# Shaping a minibinder for a putative pre-16S rRNA nuclease

The surface covered in this design run is a patch of strands, the loops beside them and the end of a helix, mixing greasy and polar side chains. It belongs to a putative pre-16S rRNA nuclease from Pseudomonadota, and the binder is a 64-residue miniprotein. All structures and binding effects here come from computation, and none has been measured.

Target sequence: MPEPAGTLLGIDFGLRTVGLAVGHHLTGSARPLEPIRYRDTDSLMEQLDDVLSQWRPALLVIGLPLGGDGDESDMSRRVRDFASRLAKRHDAIDIRFHDERLTSHAAAEHHASRRQQGRAKRRDAERLDSVAASLILESWMGEHP

Starting binder: ELTPQEKKLLQQGVFFFFAAKEELGRNGGFSPETQEKLRRFLEDPPDKPHFKEVAREIRELLRR

Modelled complex:
């Protein structure tokens, strides 16, 4: 049977940790997944292979951290390089960027420092990356109903 | 159009579907509670395309 085009994956790329979230187009809601910790590109790509095999998303949404004026930043260039490598490895999966300035500022600031109920602590900093991925994905779905 | 109750049911179904996929990847199987909630969703879903799509995804996940 063909796989329905319902599952989306959100990605918040970082230098040591990649935040992940899964969402569904019918609900417009996303939930954080276990983030990926990595030391090098090969280990990151191998862990992403497992995630993509498990979730088989129809679409990836990767946050793009542009500068305040909309120009490329050092990190946005790294995100584009990451996406290019991922696309070559998984050419059947549609990859989209989402400008992180379009994500809700209040929600992003809140989750960058604490979880919704304030339960997350600083040792859960990598889980904050996955919360960021969920906000990116929800923001993207809200703009593409 | 979905009613508010139907939207809540759909969100619950998707939530349990994702929870089951996460459990499967972590543990190789589903908890009995998760499996029961998925089966309950399949018993008598509203007759609308949204529910048919999620039900299909759930049935494929449970088929082993």
């Amino acid at each position: 049977m063909p796989e329905p085009a319902g599952t989306l994956l959100g990605i918040d790329f970082g230098l040591r940790t990649v935040g992940l979230a899964v969402g569904h187009h019918l609900t417009g809601s996303a939930r954080p997944l276990e983030p990926i910790r990595y030391r090098d590109t090969d280990s990151l790509m191998e862990q992403l292979d497992d995630v993509l095999s498990q979730w088989r998303p129809a679409l990836l949404v990767i946050g793009l951290p542009l500068g305040g004026d909309g120009d490329e930043s050092d990190m946005s260039r790294r995100v584009r390089d990451f996406a290019s490598r991922l696309a070559k490895r998984h050419d059947a999966i549609d990859i989209r960027f989402h400008d992180e300035r379009l994500t809700s500022h209040a929600a992003a600031e809140h989750h960058a420092s604490r979880r919704q109920q304030g339960r997350a602590k600083r040792r859960d900093a990598e889980r904050l990356d996955s919360v960021a991925a969920s906000l990116i994905l929800e923001s993207w779905m809200g703009e593409h109903p | 159009e979905l009613t508010p109750q139907e939207k809540k049911l759909l969100q619950q179904g998707v939530f349990f579907f994702f929870a089951a996929k996460e459990e499967l990847g972590r543990n190789g199987g589903f908890s009995p509670e998760t499996q029961e909630k998925l089966r309950r969703f399949l018993e008598d879903p509203p007759d609308k395309p949204h529910f048919k799509e999620v039900a299909r995804e759930i049935r494929e996940l449970l088929r082993r």

The binder's first helix lies across target residues V22 to H24, T27, R31, Q54 and W55, while its third meets H24 to L26. Every mutation is in the binder. Each mutant is built from and compared with the reference, the best design so far.

## 1. L10A, F15L, K21A and E57D

Problem: Which way does predicted affinity move with L10A, F15L, K21A and E57D?

Solution: Sharply downward, and the model cannot place the mutant reliably. In the reference, binder L10 rests on target T27, the backbone of binder F15 hydrogen-bonds to target R31, binder K21 engages target Q54 and W55, and binder E57 hydrogen-bonds to target H24. Every replacement is smaller, so lost reach is a plausible cause, but no single mutation can be blamed. The starting design remains the reference.

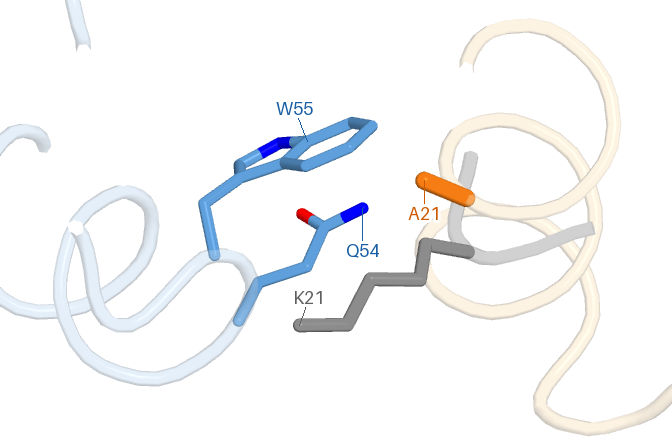
K21A overlaid on the earlier pose beside target Q54 and W55, with the old side chain gray, the new one orange and target residues blue. Each close-up shows one of several predicted models, with close polar atoms joined by dashes; a bond that most other predictions lack is treated as absent in the text.

## 2. K21I

Problem: Does K21I make the binder bind better in the model?

Solution: No, predicted binding is far worse, with no dependable pose. Binder K21 lies against target W55 and hydrogen-bonds to its backbone. Isoleucine offers a greasy surface but no side-chain donor, and this particular design may depend on that polar link. The mutation is set aside.

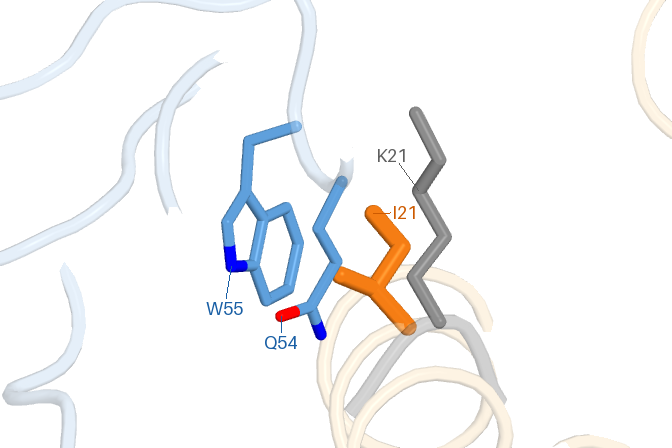
K21I overlaid on the earlier pose, near target Q54 and W55.

## 3. F15D

Problem: Is the F15D mutant expected to bind worse?

Solution: No, better. The backbone hydrogen bond from binder F15 to target R31 gives way to a glancing contact from D15, while binder Q11 gains a hydrogen bond to target S29. A negative charge may suit the arginine's surroundings better than an aromatic ring does, although no salt bridge appears in this pose. This mutant becomes the reference.

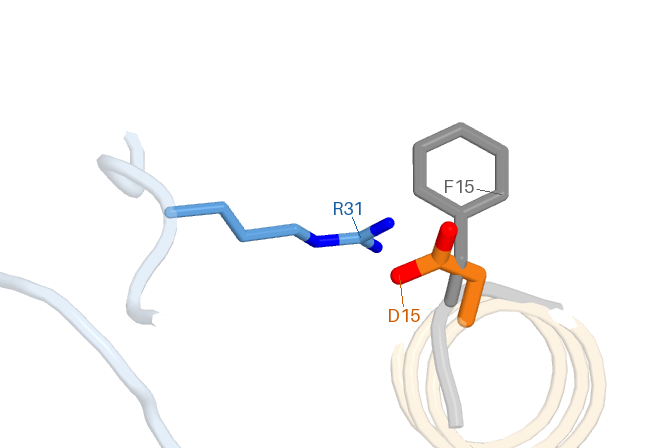
F15D beside target R31.

## 4. H50Y

Problem: Where does H50Y, in the third helix, send the computed affinity?

Solution: Downward. Binder H50 leans on target L26, and tyrosine does the same. The larger ring finds no new partner, and the contacts do not explain the loss. We keep H50.

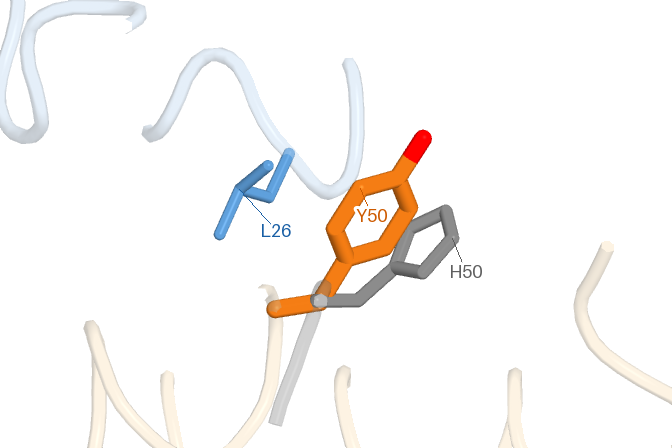
H50Y next to target L26.

## 5. K7L, D15F, F17Y and A19R

Problem: Do K7L, D15F, F17Y and A19R together improve predicted binding?

Solution: No, it is much worse. Binder position 7 has no lasting contact before or after, and position 17 still only grazes target T7. The restored F15 lies against target R31 and recovers its backbone hydrogen bond, but the bond from binder Q11 to target S29 disappears. Binder A19, which merely brushed target R31, becomes a positive charge beside it. Repulsion and the reversal of an earlier gain are both likely contributors, though we cannot separate them. The reference stands.

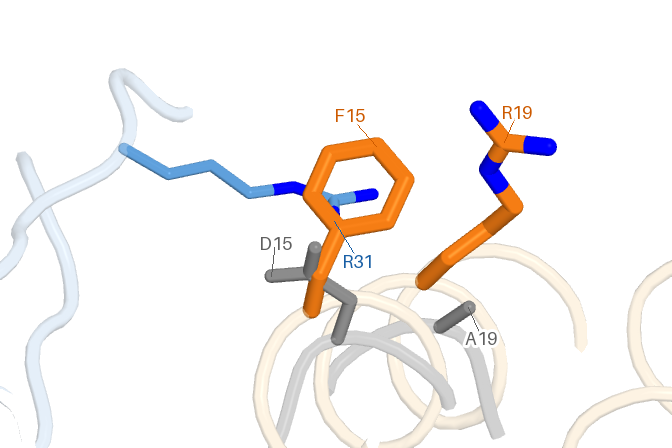
D15F and A19R around target R31.

## 6. K21F

Problem: Will K21F weaken the modelled binding?

Solution: Yes. Binder F21 keeps the backbone hydrogen bond to target Q54 and sits against both Q54 and W55, but it loses lysine's bond to the W55 backbone. The ring's extra contact apparently does not make up for what lysine supplies. K21 stays for now.

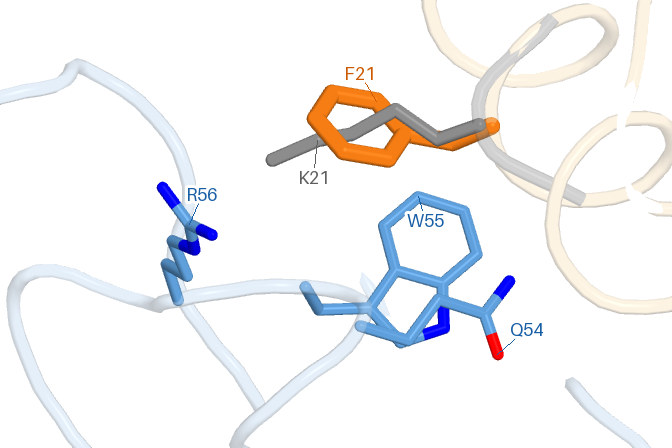
K21F with target Q54, W55 and R56.

## 7. K21I

Problem: In which direction does predicted affinity move with K21I, now that the reference carries D15?

Solution: Upward. Binder I21 also gives up the bond to the target W55 backbone, keeps the one to Q54 and nestles against both residues. In addition, binder R64 now hydrogen-bonds to the backbone of target Q54 and rests on target R56. Perhaps a compact, branched side chain lets the binder's tail settle where phenylalanine does not.

Only F15D separates this mutant from mutant 2, so the same mutation can have opposite predicted effects on nearly identical backgrounds. K21I joins F15D in the reference.

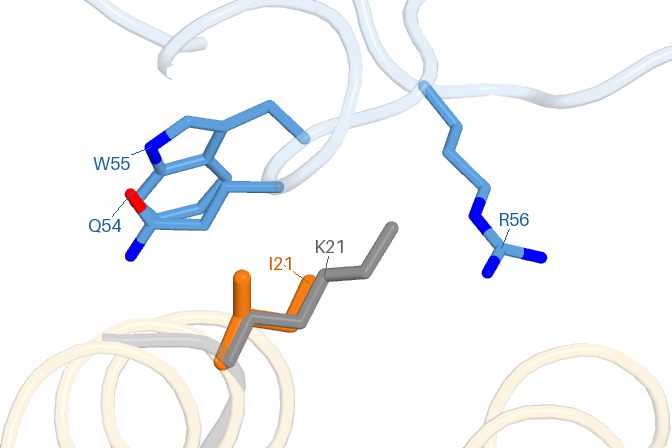
K21I with target Q54, W55 and R56.

## 8. A19D, G25A, H50E and E53Q

Problem: Does the model favor the combination of A19D, G25A, H50E and E53Q?

Solution: Yes, predicted binding goes up. Binder D19 forms a salt bridge with target R31, which alanine only brushed. Binder D15 now makes both a salt bridge and a backbone hydrogen bond to that arginine, and binder F18 presses against it too. Binder A25 rests on target Q54, which glycine scarcely reached.

In the third helix, binder E50 and Q53 preserve the contacts with target L26, and Q53 still hydrogen-bonds to target H25, though it no longer packs against it. Binder I21 loses its backbone bond to target Q54, and binder E57 its packing against target H24. Surrounding the arginine with acids is an attractive explanation, but the credit belongs to the group. All four mutations are carried forward.

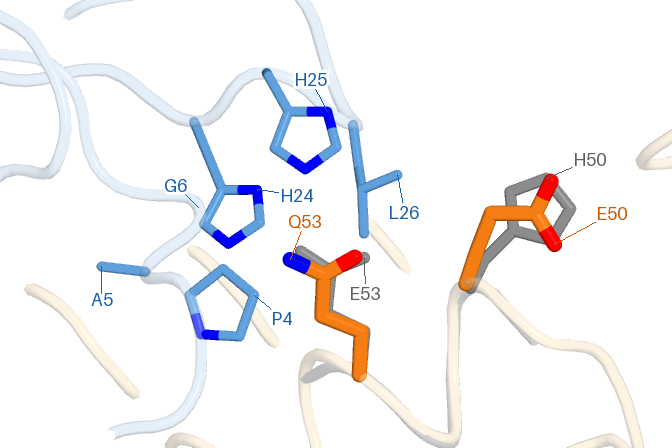
E53Q and H50E near target P4, A5, G6, H24, H25 and L26.

## 9. E57V

Problem: Is E57V predicted to bind worse?

Solution: Yes. Binder E57 hydrogen-bonds to target H24 and the backbone of target G6, whereas the short, nonpolar valine makes no lasting contact. Binder Q53 also loses its bond to target H25. A new salt bridge between binder E22 and target R127 apparently cannot offset these losses, and E57 is retained.

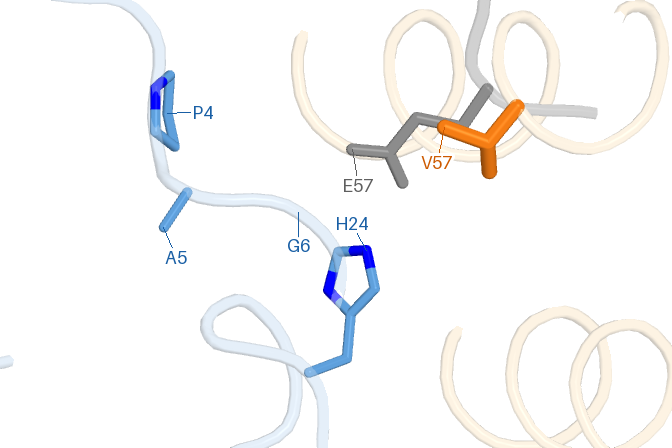
E57V near target P4, A5, G6 and H24.

## 10. L61V

Problem: What does L61V do to the computed affinity?

Solution: Very little. Neither side chain at binder position 61 holds a contact with the target, which probably explains the tolerance. Elsewhere, binder E57 gains packing against target H24, while binder L10 loses it against target L26. The reference is unchanged.

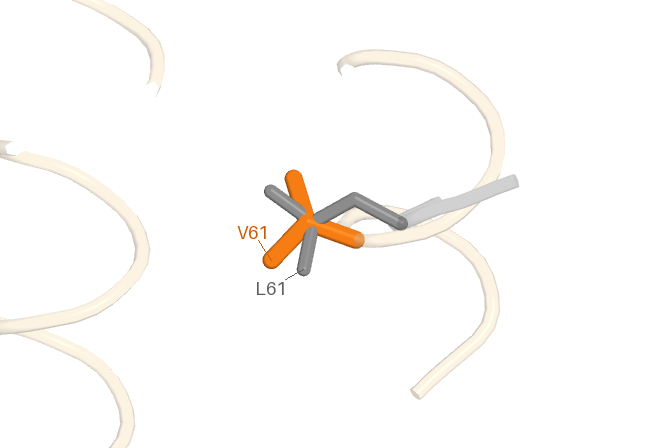
L61V, with no target residue close enough to be drawn.

## 11. E22A

Problem: Does E22A strengthen predicted binding?

Solution: No, it stays about the same. Binder A22 still touches target W55 but gives up glutamate's salt bridge to target R31. With binder D15 and D19 already paired with that arginine, a third acid may add little. The reference keeps E22.

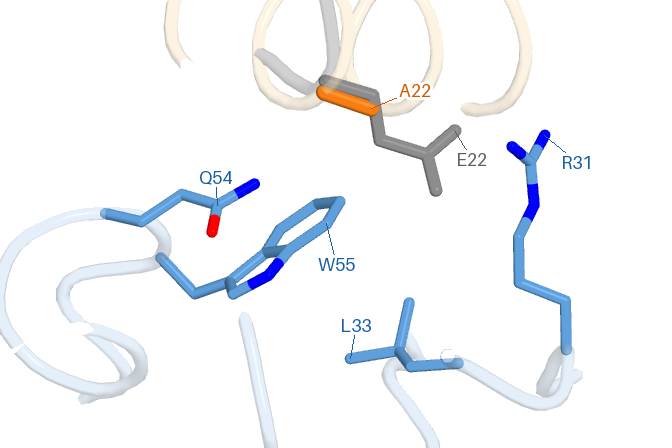
E22A among target R31, L33, Q54 and W55.

## 12. Q11E, F18A, E50R and Q53K

Problem: Should we expect weaker binding from Q11E, F18A, E50R and Q53K?

Solution: Yes, predicted binding is far weaker, and no credible pose emerges. In the reference, binder F18 sits among target T7, V22, G23, H24, R31 and W55, a space alanine could hardly fill. That makes it a natural suspect. However, the mutant also changes the charge at binder Q11, which bonds to target S29, and at E50 and Q53, which lie on target L26. The cause stays unresolved, and none of the four is kept.

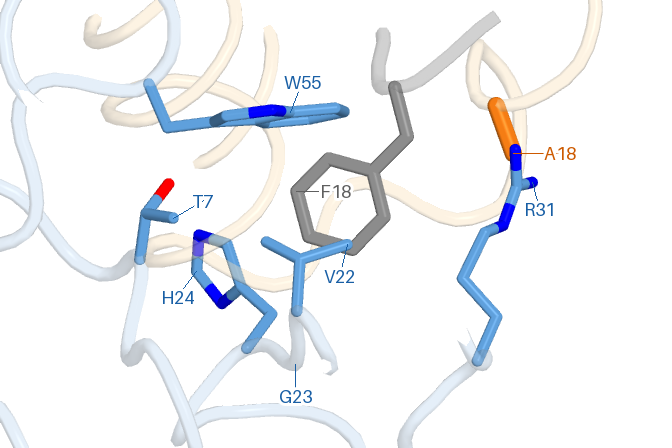
F18A overlaid on the earlier pose, among target T7, V22, G23, H24, R31 and W55.

## 13. D15G

Problem: Which way does D15G shift the modelled affinity?

Solution: Steeply downward, leaving the binder without a reliable placement. Binder D15 holds target R31 through both a salt bridge and a backbone hydrogen bond. Glycine removes the charge and tends to destabilize helices. Since the uncharged F15 supports a pose in other designs, a loosened helix may matter along with the missing salt bridge. D15 stays.

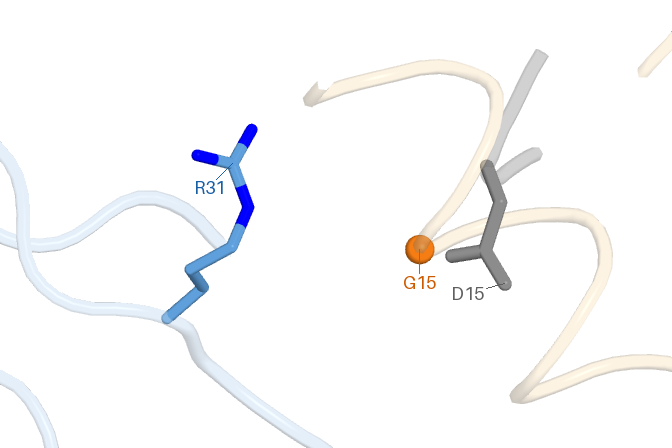
D15G beside target R31.

## 14. F17L

Problem: Is binding predicted to improve with F17L?

Solution: No, it is roughly unchanged. Binder F17 only skims target T7, and leucine makes no lasting contact, so the ring seems peripheral. Binder D15 loses its backbone bond to target R31, while binder E22 pairs with target R127 and binder E57 settles against target H24. We keep the reference.

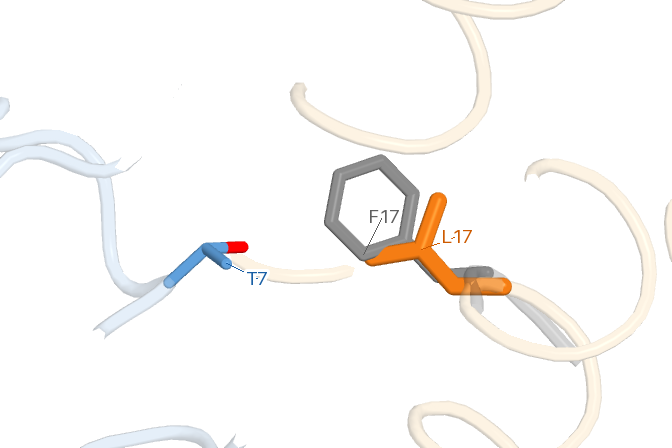
F17L near target T7.

## 15. F18Y

Problem: Is the F18Y mutant going to bind worse in the model?

Solution: No, about equally. Binder Y18 keeps the ring's contacts except the one with target R31, and adds hydrogen bonds to target T7 and the G23 backbone. Binder Q53 also gains a bond to the backbone of target P4. A hydroxyl must shed water to enter an interface, which may cancel the benefit of its new bonds. F18 remains.

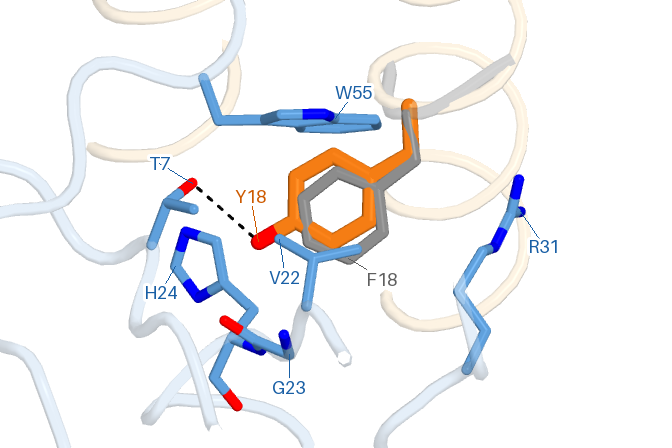
F18Y among target T7, V22, G23, H24, R31 and W55.

## 16. Q11E, D15E, F18K and I21V

Problem: Where does predicted affinity go with Q11E, D15E, F18K and I21V?

Solution: Far downward, with no trustworthy pose. Binder K18 would bring a positive charge into the ring's largely nonpolar site, near target R31. The other mutations charge the partner of target S29, lengthen an acid paired with R31, and trim the side chain against target Q54 and W55. Any of these could contribute, and the reference stands.

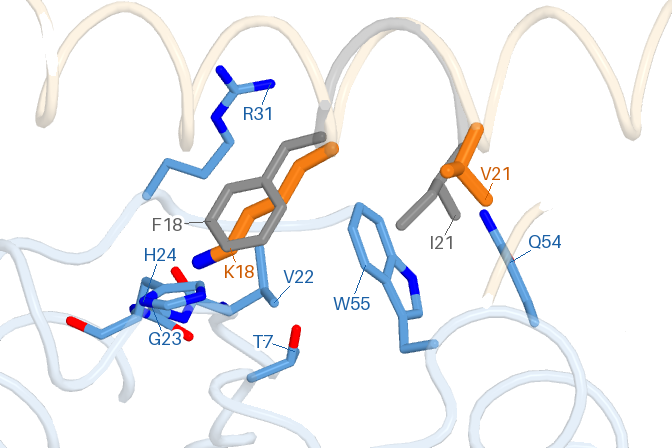
F18K and I21V overlaid on the earlier pose, with target T7, V22, G23, H24, R31, Q54 and W55.

## What the target asks of a binder

The best design is mutant 8, which carries F15D, A19D, K21I, G25A, H50E and E53Q. It is predicted to bind far better than the starting design, with a confidently modelled interface.

Final binder: ELTPQEKKLLQQGVDFFFDAIEELARNGGFSPETQEKLRRFLEDPPDKPEFKQVAREIRELLRR

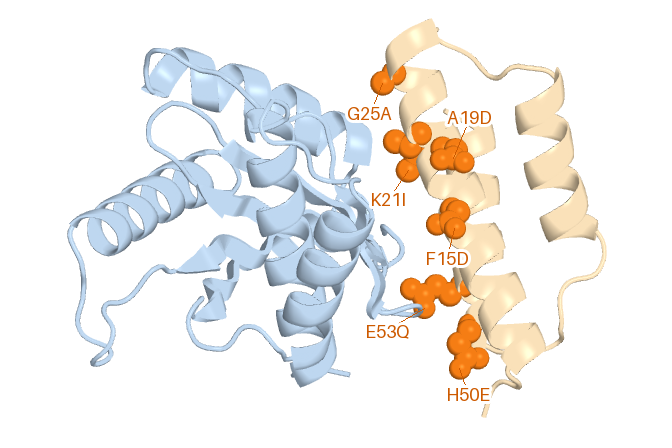
The final complex, with the target pale blue, the binder pale orange and side chains that differ from the start as orange spheres.

The predictions favor an aromatic ring at binder position 18, phenylalanine or tyrosine, in the site between target V22 to H24 and W55. Beside target R31 they favor aspartate at binder position 15 and, as part of a group, at 19, while the acid at 22 is dispensable. Isoleucine at binder position 21 suits target Q54 and W55, but is favored only with D15 present.

Binder L10, Q11 and V14 cover target T27, with Q11 also bonding to S29, though none is tested alone. In the third helix, the predictions favor glutamate at binder position 57 to reach target G6 and H24, alongside E50 and Q53 against target L26. Binder positions 17 and 61 tolerate the smaller nonpolar side chains tried.

The predictions argue against glycine at binder position 15, phenylalanine at 21, tyrosine at 50 and valine at 57. On the weaker evidence of combined mutations, they also discourage removing the ring at 18 or placing a positive charge next to target R31.